# Designing an antibody against a Calicophoron daubneyi DUF3421 protein

The target is a DUF3421 domain-containing protein from Calicophoron daubneyi.

Target sequence: MGLTWESDSDGHVPDNAISVGDGVYVARMRQSGDLIPGKVVPDNDKAYCCYGGREYEHTRYEVLCNEGSRRYDWVADSDGHVPDDAVEAGRSSQGDKIYIARSRINGEPVVGKVQDGLDCAYFPYGGEEHVKTNYEVLVTRD

Starting antibody Fv, with heavy (HC) and light (LC) chains each numbered sequentially: VH: EVQLQQSGPELVQPGASVKISCKTSGYDFTRYLMHWVKQSHGKSLEWIGGIQPKDDFISYKQSFKDKATLTVDKSSSTAYMELNSLTSEDSAVYYCATRKLKYWGQGTLVTVSA VL: DILLTQSPAILSVSPGERVSFSCRASQSIDIDLHWFQQRINGSPRLLIEYATKLASGIPSRFSGSGSGTDFTLTINSVESEDIADYYCQQSDELPWTFGSGTKLEIK

Computed backbone of the complex, before any changes:
């Protein structure tokens, strides 16, 4: 397993952090009893996730890093589906698996979640939780 | 077979409230957002809001935040929309719809008498 | 909110003719544009999802094209049962929005 979750804070990211472009990196953090993937934006000194219609700011988080040069890809999916090779980032308080999604909002890259048993992806942006029915999922490759 | 069965038409006075039901069957109620859509006579469709039956997600179009309240009852697979403080501008057909608007209820006519 | 502008408001064609409906978004919505048919006294019916994907049970005379801001619904050979209003709808962001509609009339 070449992908690792590394603790960081205050907008910092480790050297091998996975970027989605434009100074945005993949993170996860605990919110409302869930462990939720989201984004860290070093220029803002903060990470972000979404839950219950809102975006939440975090100054402590884990960053997804590629220490072993593991092959990974972003694969298009829709309607709450994920590919078999999807990276599990966390879980809901009810035990549902949560996967890493990316998309764009207003031309900006965003990172969010697809949760088992739901029908869309959710993304933190502009203080709100956004819904996308079409998105990309982070998968590992052999 | 997926079915969304809405409650019957309502004729109400201004200032009243109405609660429309949308009873569902034939699919996993908790997996899909339930959406509500307004259609005034001879006009286009307007998204009111959506609710995720499984978690705390609810979203409203801004113009409906003080007008509509969305709830669900998971045990009966039923979604509800309450409209408050009705005026003649609220007279319309109201739809529930799910699975990215693939399945629609038959609509509920609300008429607010002058 | 994303504005969807449909044109024209009314299309009047003869049976068997090809007809196209236009929908323009106020900002790029990639392929997150869907088309609906609504016959008189009926609920909306999904025709096309994600700009080009024909919905299950919809006749192959219907097709969709476009991405970004400009989208088209086409009926290759109009039939009398196609008399209806047609709406585009975007799912790129909440609130979801619909176009104002195009009425199809058959001469």
């Amino acid at each position: 397993m070449g992908l690792t979750w590394e603790s960081d804070s205050d907008g910092h990211v480790p050297d091998n952090a996975i970027s989605v472009g434009d100074g945005v990196y993949v993170a996860r953090m605990r919110q409302s009893g869930d462990l939720i993937p989201g984004k860290v934006v070093p220029d803002n000194d903060k990470a972000y996730c979404c839950y219950g219609g809102r975006e939440y700011e975090h100054t402590r988080y884990e960053v997804l890093c590629n220490e072993g040069s593991r092959r990974y890809d972003w694969v298009a999916d829709s309607d709450g589906h994920v590919p078999d090779d999807a990276v599990e980032a966390g879980r809901s308080s009810q035990g549902d698996k949560i996967y890493i999604a990316r998309s764009r909002i207003n031309g900006e890259p965003v990172v969010g979640k697809v949760q088992d048993g739901l029908d869309c992806a959710y993304f933190p942006y502009g203080g709100e939780e956004h819904v996308k029915t079409n998105y990309e999922v982070l998968v590992t490759r052999d | 077979e997926v079915q969304l069965q809405q409650s019957g038409p309502e004729l109400v006075q201004p200032g009243a409230s109405v609660k429309i039901s949308c009873k569902t069957s034939g699919y996993d109620f908790t997996r899909y957002l339930m959406h509500w859509v307004k259609q005034s006579h001879g006009k286009s469709l307007e998204w009111i809001g959506g609710i995720q039956p499984k978690d705390d997600f609810i979203s409203y179009k801004q113009s409906f935040k003080d007008k509509a309240t969305l709830t669900v009852d998971k045990s009966s697979s039923t979604a509800y929309m309450e409209l408050n403080s009705l005026t003649s501008e609220d007279s319309a057909v109201y739809y529930c719809a799910t699975r990215k608007l693939k399945y629609w209820g038959q609509g509920t006519l609300v008429t607010v008498s002058a | 909110d994303i504005l969807l502008t449909q044109s024209p408001a009314i299309l009047s064609v003869s049976p068997g003719e090809r007809v196209s409906f236009s929908c323009r978004a106020s900002q790029s919505i990639d392929i997150d544009l869907h088309w609906f048919q609504q016959r008189i006294n009926g609920s909306p019916r999904l025709l096309i999802e994600y700009a080009t994907k024909l919905a299950s049970g919809i006749p192959s005379r219907f097709s969709g094209s476009g991405s970004g801001t400009d989208f088209t619904l086409t009926i290759n050979s109009v039939e009398s049962e196609d008399i209806a209003d047609y709406y585009c709808q975007q799912s790129d962001e909440l609130p979801w929005t619909f176009g104002s509609g195009t009425k199809l009339e058959i001469k």

All structures and binding effects described here come from computation, and none has been measured.

## The heavy chain at target Asp119 and Tyr122

The first mutant changes HC leucine 33 to lysine. This residue, in CDR-H1, hydrogen bonds through its backbone to target Asp119. The replacement is predicted to impair binding severely, and the starting design remains the parent sequence, the one on which the next mutant is built and against which it is judged.

The mutant cannot be placed reliably on the target, so its contacts are unknown. Lysine might seem a good partner for a nearby aspartate, but the original bond comes from the backbone. The side chain lies near target Val131, where a charge may be costly to bury.

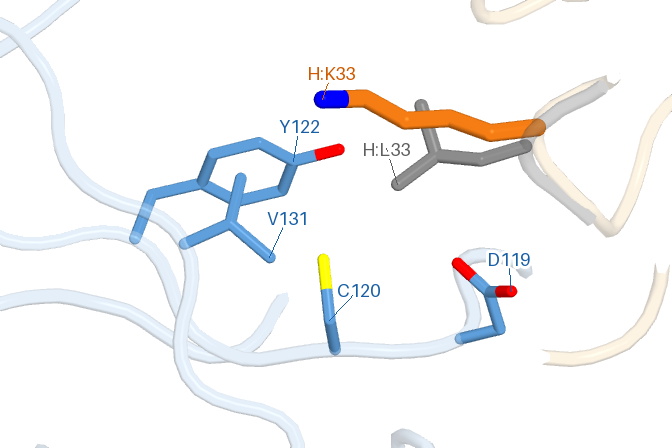
HC leucine 33 to lysine, laid onto the parent's pose near target Asp119, Cys120, Tyr122 and Val131, with the old side chain gray, the new one orange and target residues blue. Here and below, any dashes link polar atoms that lie close in one sampled model; a bond that most other predictions lack is treated as absent in the text.

In CDR-H2, the next replacement is HC phenylalanine 57 to leucine. The ring rests against target Gly53, Tyr122, Glu129 and Val131. This mutant ranks far worse and is set aside. It yields no trustworthy model of the complex. Leucine is also hydrophobic, but it probably cannot cover the same surface as a broad, flat ring.

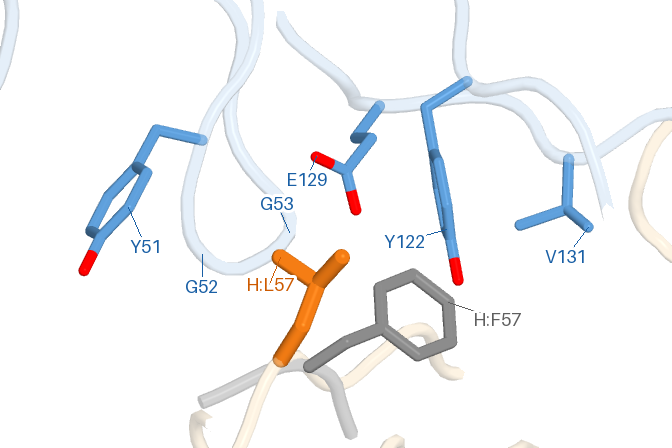
HC phenylalanine 57 to leucine, with target Gly53, Tyr122, Glu129 and Val131.

## CDR-L1 at target Asn134

LC aspartate 32 to tyrosine alters a residue that only grazes target Asn134. Predicted binding falls sharply, so the aspartate stays. The antibody's position becomes uncertain, and the faint original contact does not explain so large a loss. There may simply be too little room for a ring.

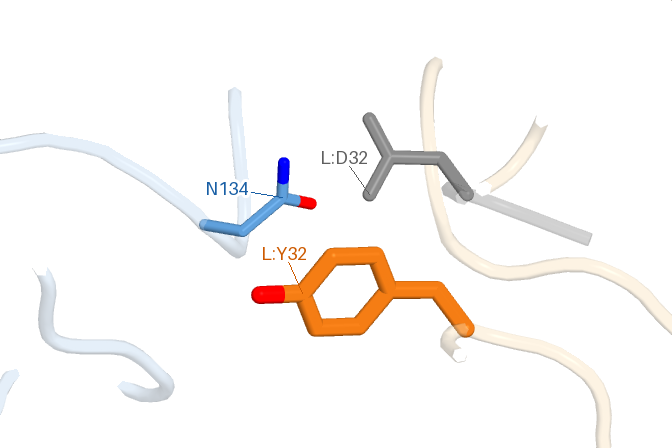
LC aspartate 32 to tyrosine, beside target Asn134.

## CDR-H2 at target Leu118

HC glutamine 52 to asparagine shortens a side chain that leans on target Leu118. The mutant ranks worse, and the parent sequence is unchanged.

Asn52 makes a hydrogen bond to target Tyr122 but gives up the Leu118 contact. HC Arg31 also loses touch with Leu118, and HC Asp56 loses its hydrogen bond to target Tyr51. The new bond apparently does not make up for the reduced cover over the hydrophobic leucine.

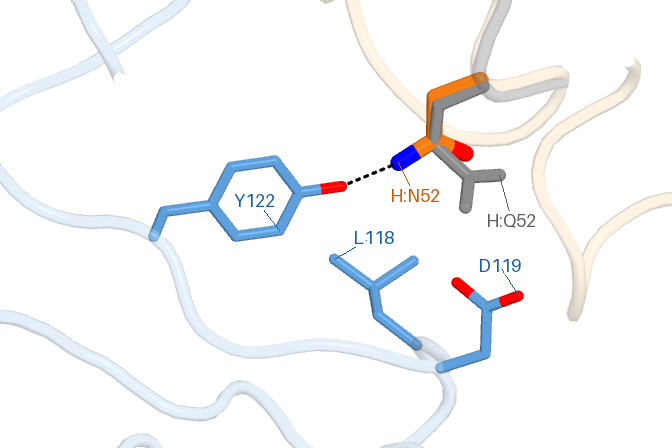
HC glutamine 52 to asparagine, with target Leu118, Asp119 and Tyr122.

## The light chain at target Val131 and Asn134

In CDR-L3, LC leucine 94 to glutamine puts a polar group in place of a side chain that sits against target Val131. The mutant ranks about the same and is not carried forward.

Gln94 only brushes the valine. Meanwhile HC Leu33 settles against Val131, HC Lys65 forms a salt bridge with target Glu128, and the bond from HC Asp56 to target Tyr51 disappears. These gains and losses may roughly cancel.

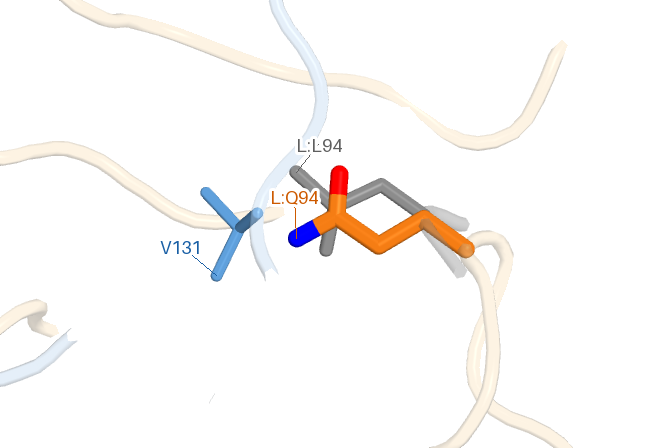
LC leucine 94 to glutamine, next to target Val131.

LC aspartate 30 to leucine goes the other way, from charged to hydrophobic, at a position in marginal contact with target Asn134. Predicted binding is essentially unchanged, and the parent sequence keeps its aspartate.

Leu30 finds no lasting partner on the target. Again HC Leu33 gains contact with target Val131 and HC Asp56 loses its bond to target Tyr51. A hydrophobic side chain presumably offers little when it has nothing to lie against.

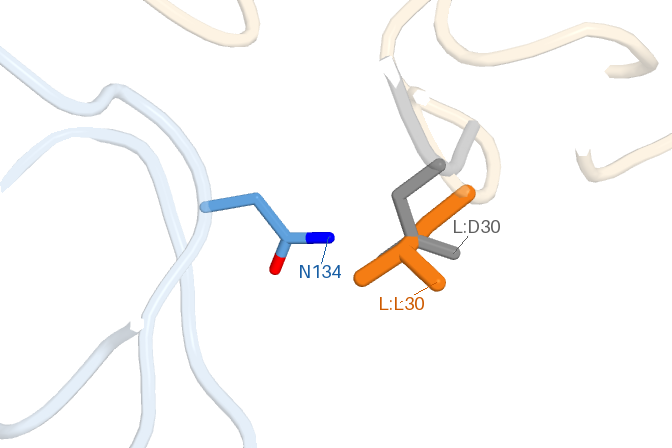
LC aspartate 30 to leucine, near target Asn134.

## The heavy chain around target Tyr122

The same exchange comes next in CDR-H2: HC aspartate 55 to leucine. The aspartate sits just within reach of target Leu118. This replacement is predicted to improve binding, and the mutant becomes the parent sequence.

Leu55 nestles against target Leu118 and Tyr122, although HC Gln52 loosens its contact with Leu118 and HC Asp56 loses its bond to target Tyr51. The likely gain comes from covering nonpolar surface that a carboxylate suits poorly. Unlike the leucine at LC position 30, this one has hydrophobic neighbors to meet.

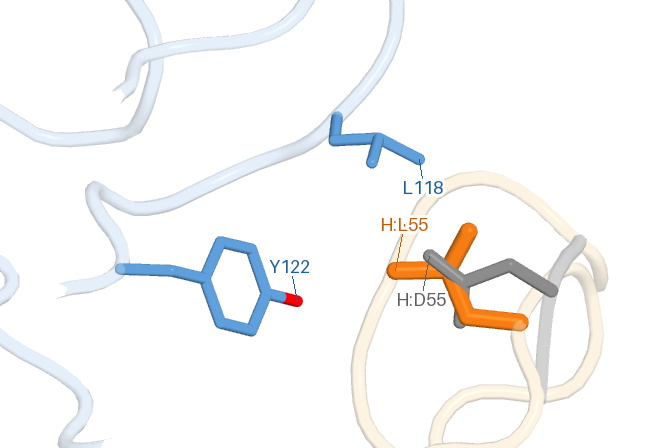
HC aspartate 55 to leucine, with target Leu118 and Tyr122.

HC phenylalanine 57 to histidine offers a different ring to target Gly53, Tyr122, Glu129 and Val131, which the phenylalanine contacts. The mutant ranks far worse and is dropped. No dependable bound arrangement emerges. Histidine is smaller and more polar, which suggests that this patch needs size and hydrophobicity as well as flatness.

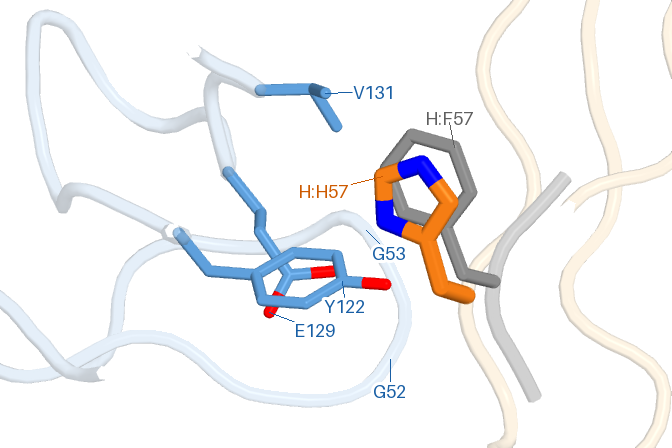
HC phenylalanine 57 to histidine, with target Gly53, Tyr122, Glu129 and Val131.

Back in CDR-H1, the replacement is HC leucine 33 to tryptophan. In the current parent sequence, the leucine makes only glancing contact with target Asp119, Cys120 and Val131. The mutant ranks better and takes over as the parent sequence.

Trp33 hydrogen bonds to target Asp119 through its backbone, makes another hydrogen bond to Tyr122 and lies against Val131. The indole seems to fill space that leucine leaves open, while supplying a hydrogen bond donor without the charge that lysine brings.

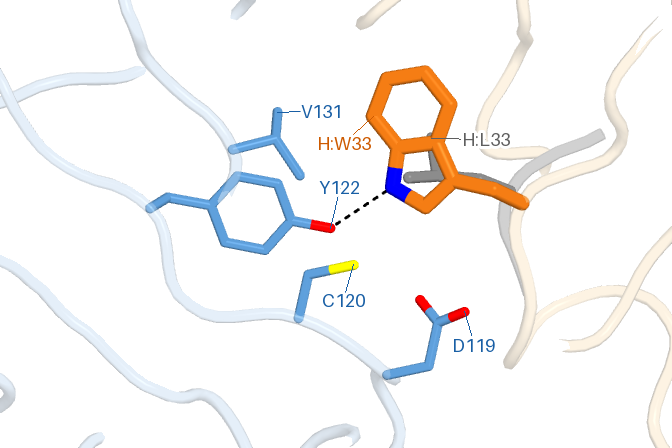
HC leucine 33 to tryptophan, among target Asp119, Cys120, Tyr122 and Val131.

HC phenylalanine 57 to aspartate places a short, acidic side chain where the ring meets target Gly53, Tyr122, Glu129 and Val131. It is predicted to impair binding greatly, so Phe57 stays.

Asp57 touches target Gly52 and hydrogen bonds to the backbone of Gly53, but it loses the contacts with Tyr122 and Val131 and brings its negative charge close to Glu129. Repulsion probably adds to the damage. Since leucine and histidine also fare badly, the shared cause appears to be loss of the phenyl ring.

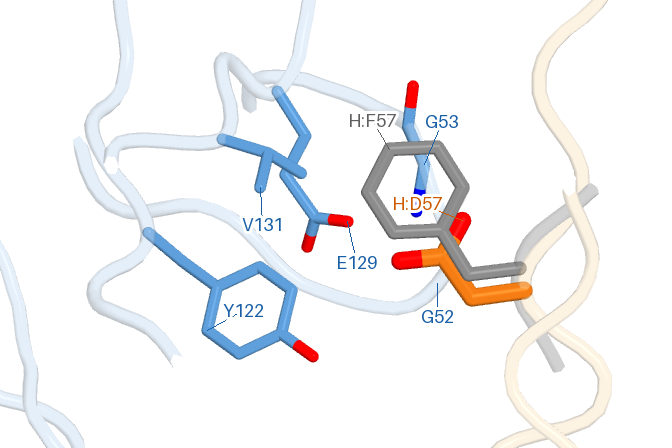
HC phenylalanine 57 to aspartate, with target Gly52, Gly53, Tyr122, Glu129 and Val131.

## The region around target Asp79

In CDR-H3, HC lysine 100 to arginine keeps the positive charge. The lysine forms a salt bridge with target Asp79 and lies against both that residue and Thr133. The replacement is predicted to improve binding and joins Leu55 and Trp33 in the parent sequence.

Arg100 preserves the salt bridge and the Thr133 contact. LC Trp96 now also reaches target Thr133, while HC Arg31 loses a hydrogen bond to the backbone of target Leu118. Arginine's flat guanidinium group may pair better with the carboxylate, though such similar contacts leave the reason uncertain.

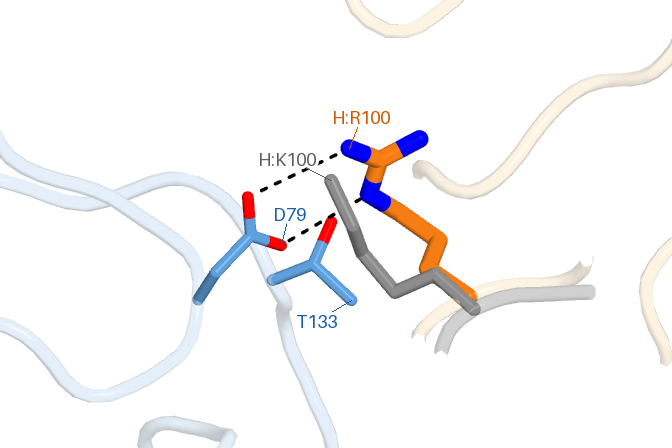
HC lysine 100 to arginine, with target Asp79 and Thr133.

HC arginine 31 to methionine removes a charge from CDR-H1. The arginine runs along target Gly117 and Leu118, and its backbone hydrogen bonds to that of Asp119. The ranking hardly moves, and the parent sequence retains Arg31. Methionine reproduces all of these contacts, so the position seems to work through its backbone and the nonpolar length of its side chain.

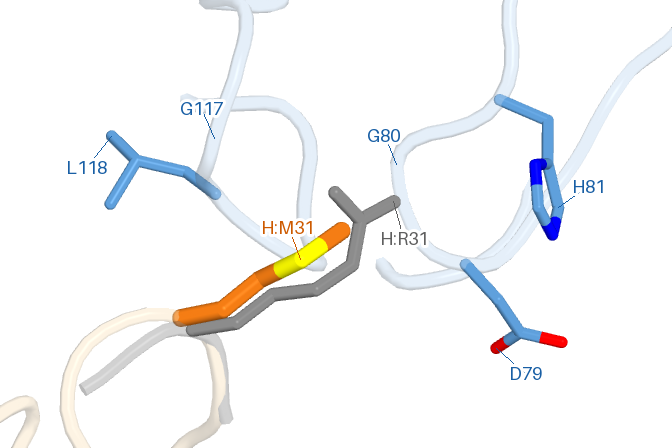
HC arginine 31 to methionine, near target Asp79, Gly117 and Leu118.

LC tyrosine 50 to glycine removes a side chain from CDR-L2. The tyrosine touches target Ser78, Asp79 and Asn134, and hydrogen bonds to Asp79 and to both the side chain and backbone of Thr133. This mutant ranks worse and is not kept.

Gly50 has no persistent contact with the target. HC Arg31 picks up hydrogen bonds to the backbone of target Asp79 and Leu118, and LC Asp32 moves against target Asn134. Those adjustments apparently cannot replace a residue that supplies both a broad surface and a well-placed hydroxyl.

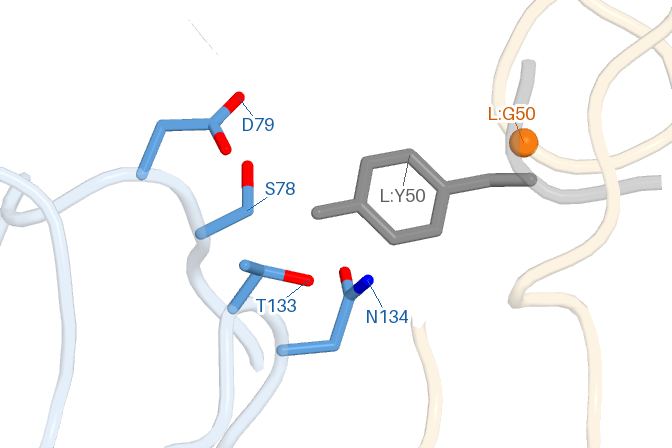
LC tyrosine 50 to glycine, with target Ser78, Asp79, Thr133 and Asn134.

## CDR-H2 at target Leu118 and Asp119

HC glutamine 52 to tyrosine enlarges a residue that now only skims target Leu118, Asp119 and Tyr122. The replacement is predicted to impair binding severely, leaving the parent sequence as it is.

The model gives no convincing placement for this mutant. With HC Trp33 and Leu55 occupying the same stretch of target, tyrosine may be too bulky. Together with the asparagine result, this hints at a narrow tolerance for size.

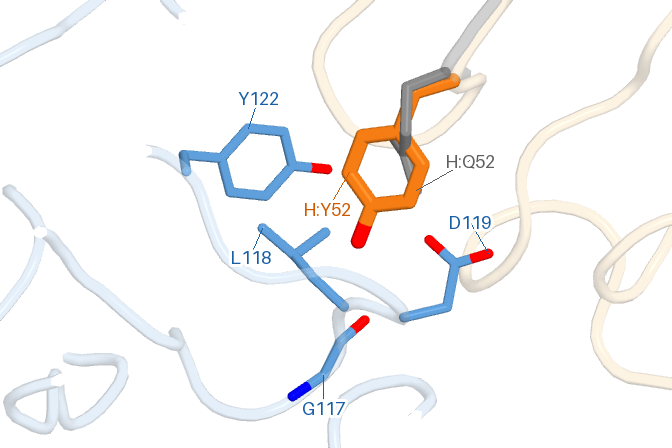
HC glutamine 52 to tyrosine, laid onto the parent's pose near target Gly117, Leu118, Asp119 and Tyr122.

## The whole interface

The best design carries HC aspartate 55 to leucine, HC leucine 33 to tryptophan and HC lysine 100 to arginine. It ranks far better than the starting design, and its interface is predicted with confidence.

Final sequence: VH: EVQLQQSGPELVQPGASVKISCKTSGYDFTRYWMHWVKQSHGKSLEWIGGIQPKLDFISYKQSFKDKATLTVDKSSSTAYMELNSLTSEDSAVYYCATRRLKYWGQGTLVTVSA VL: DILLTQSPAILSVSPGERVSFSCRASQSIDIDLHWFQQRINGSPRLLIEYATKLASGIPSRFSGSGSGTDFTLTINSVESEDIADYYCQQSDELPWTFGSGTKLEIK

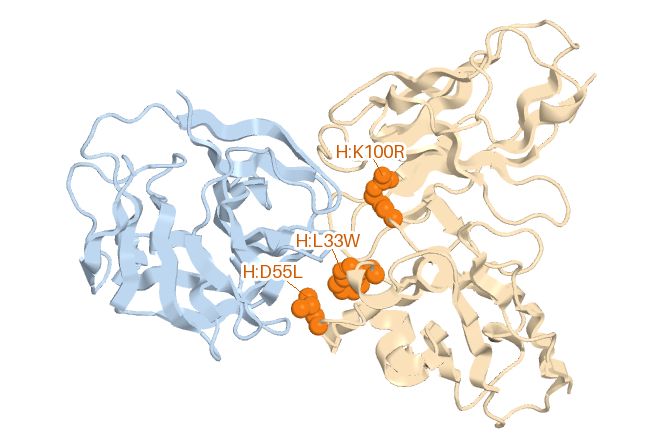
The final complex, with the target pale blue, the binder pale orange and the side chains that differ from the start shown as orange spheres.

## What this target wants from a binder

The predictions favor hydrophobic cover over target Leu118, Tyr122 and Val131. That means phenylalanine at HC 57, leucine at HC 55 and tryptophan at HC 33, whose ring can also donate a hydrogen bond. Backbone bonds from HC 31 and 33 hold this region against target Asp119.

Around target Asp79 and Thr133, they favor arginine at HC 100 for the salt bridge and tyrosine at LC 50 for its ring and hydroxyl. The modelled interface also has salt bridges from HC Lys54 to target Asp96 and from LC Asp92 to target Lys132, though their importance is untested.

HC 31, LC 30 and LC 94 each tolerate the replacement tried. The predictions argue against lysine at HC 33, smaller or more polar residues at HC 57, and stripping the side chain from LC 50. They also favor keeping glutamine at HC 52 and avoiding tyrosine at LC 32, since a light contact does not always mean there is room for a larger side chain.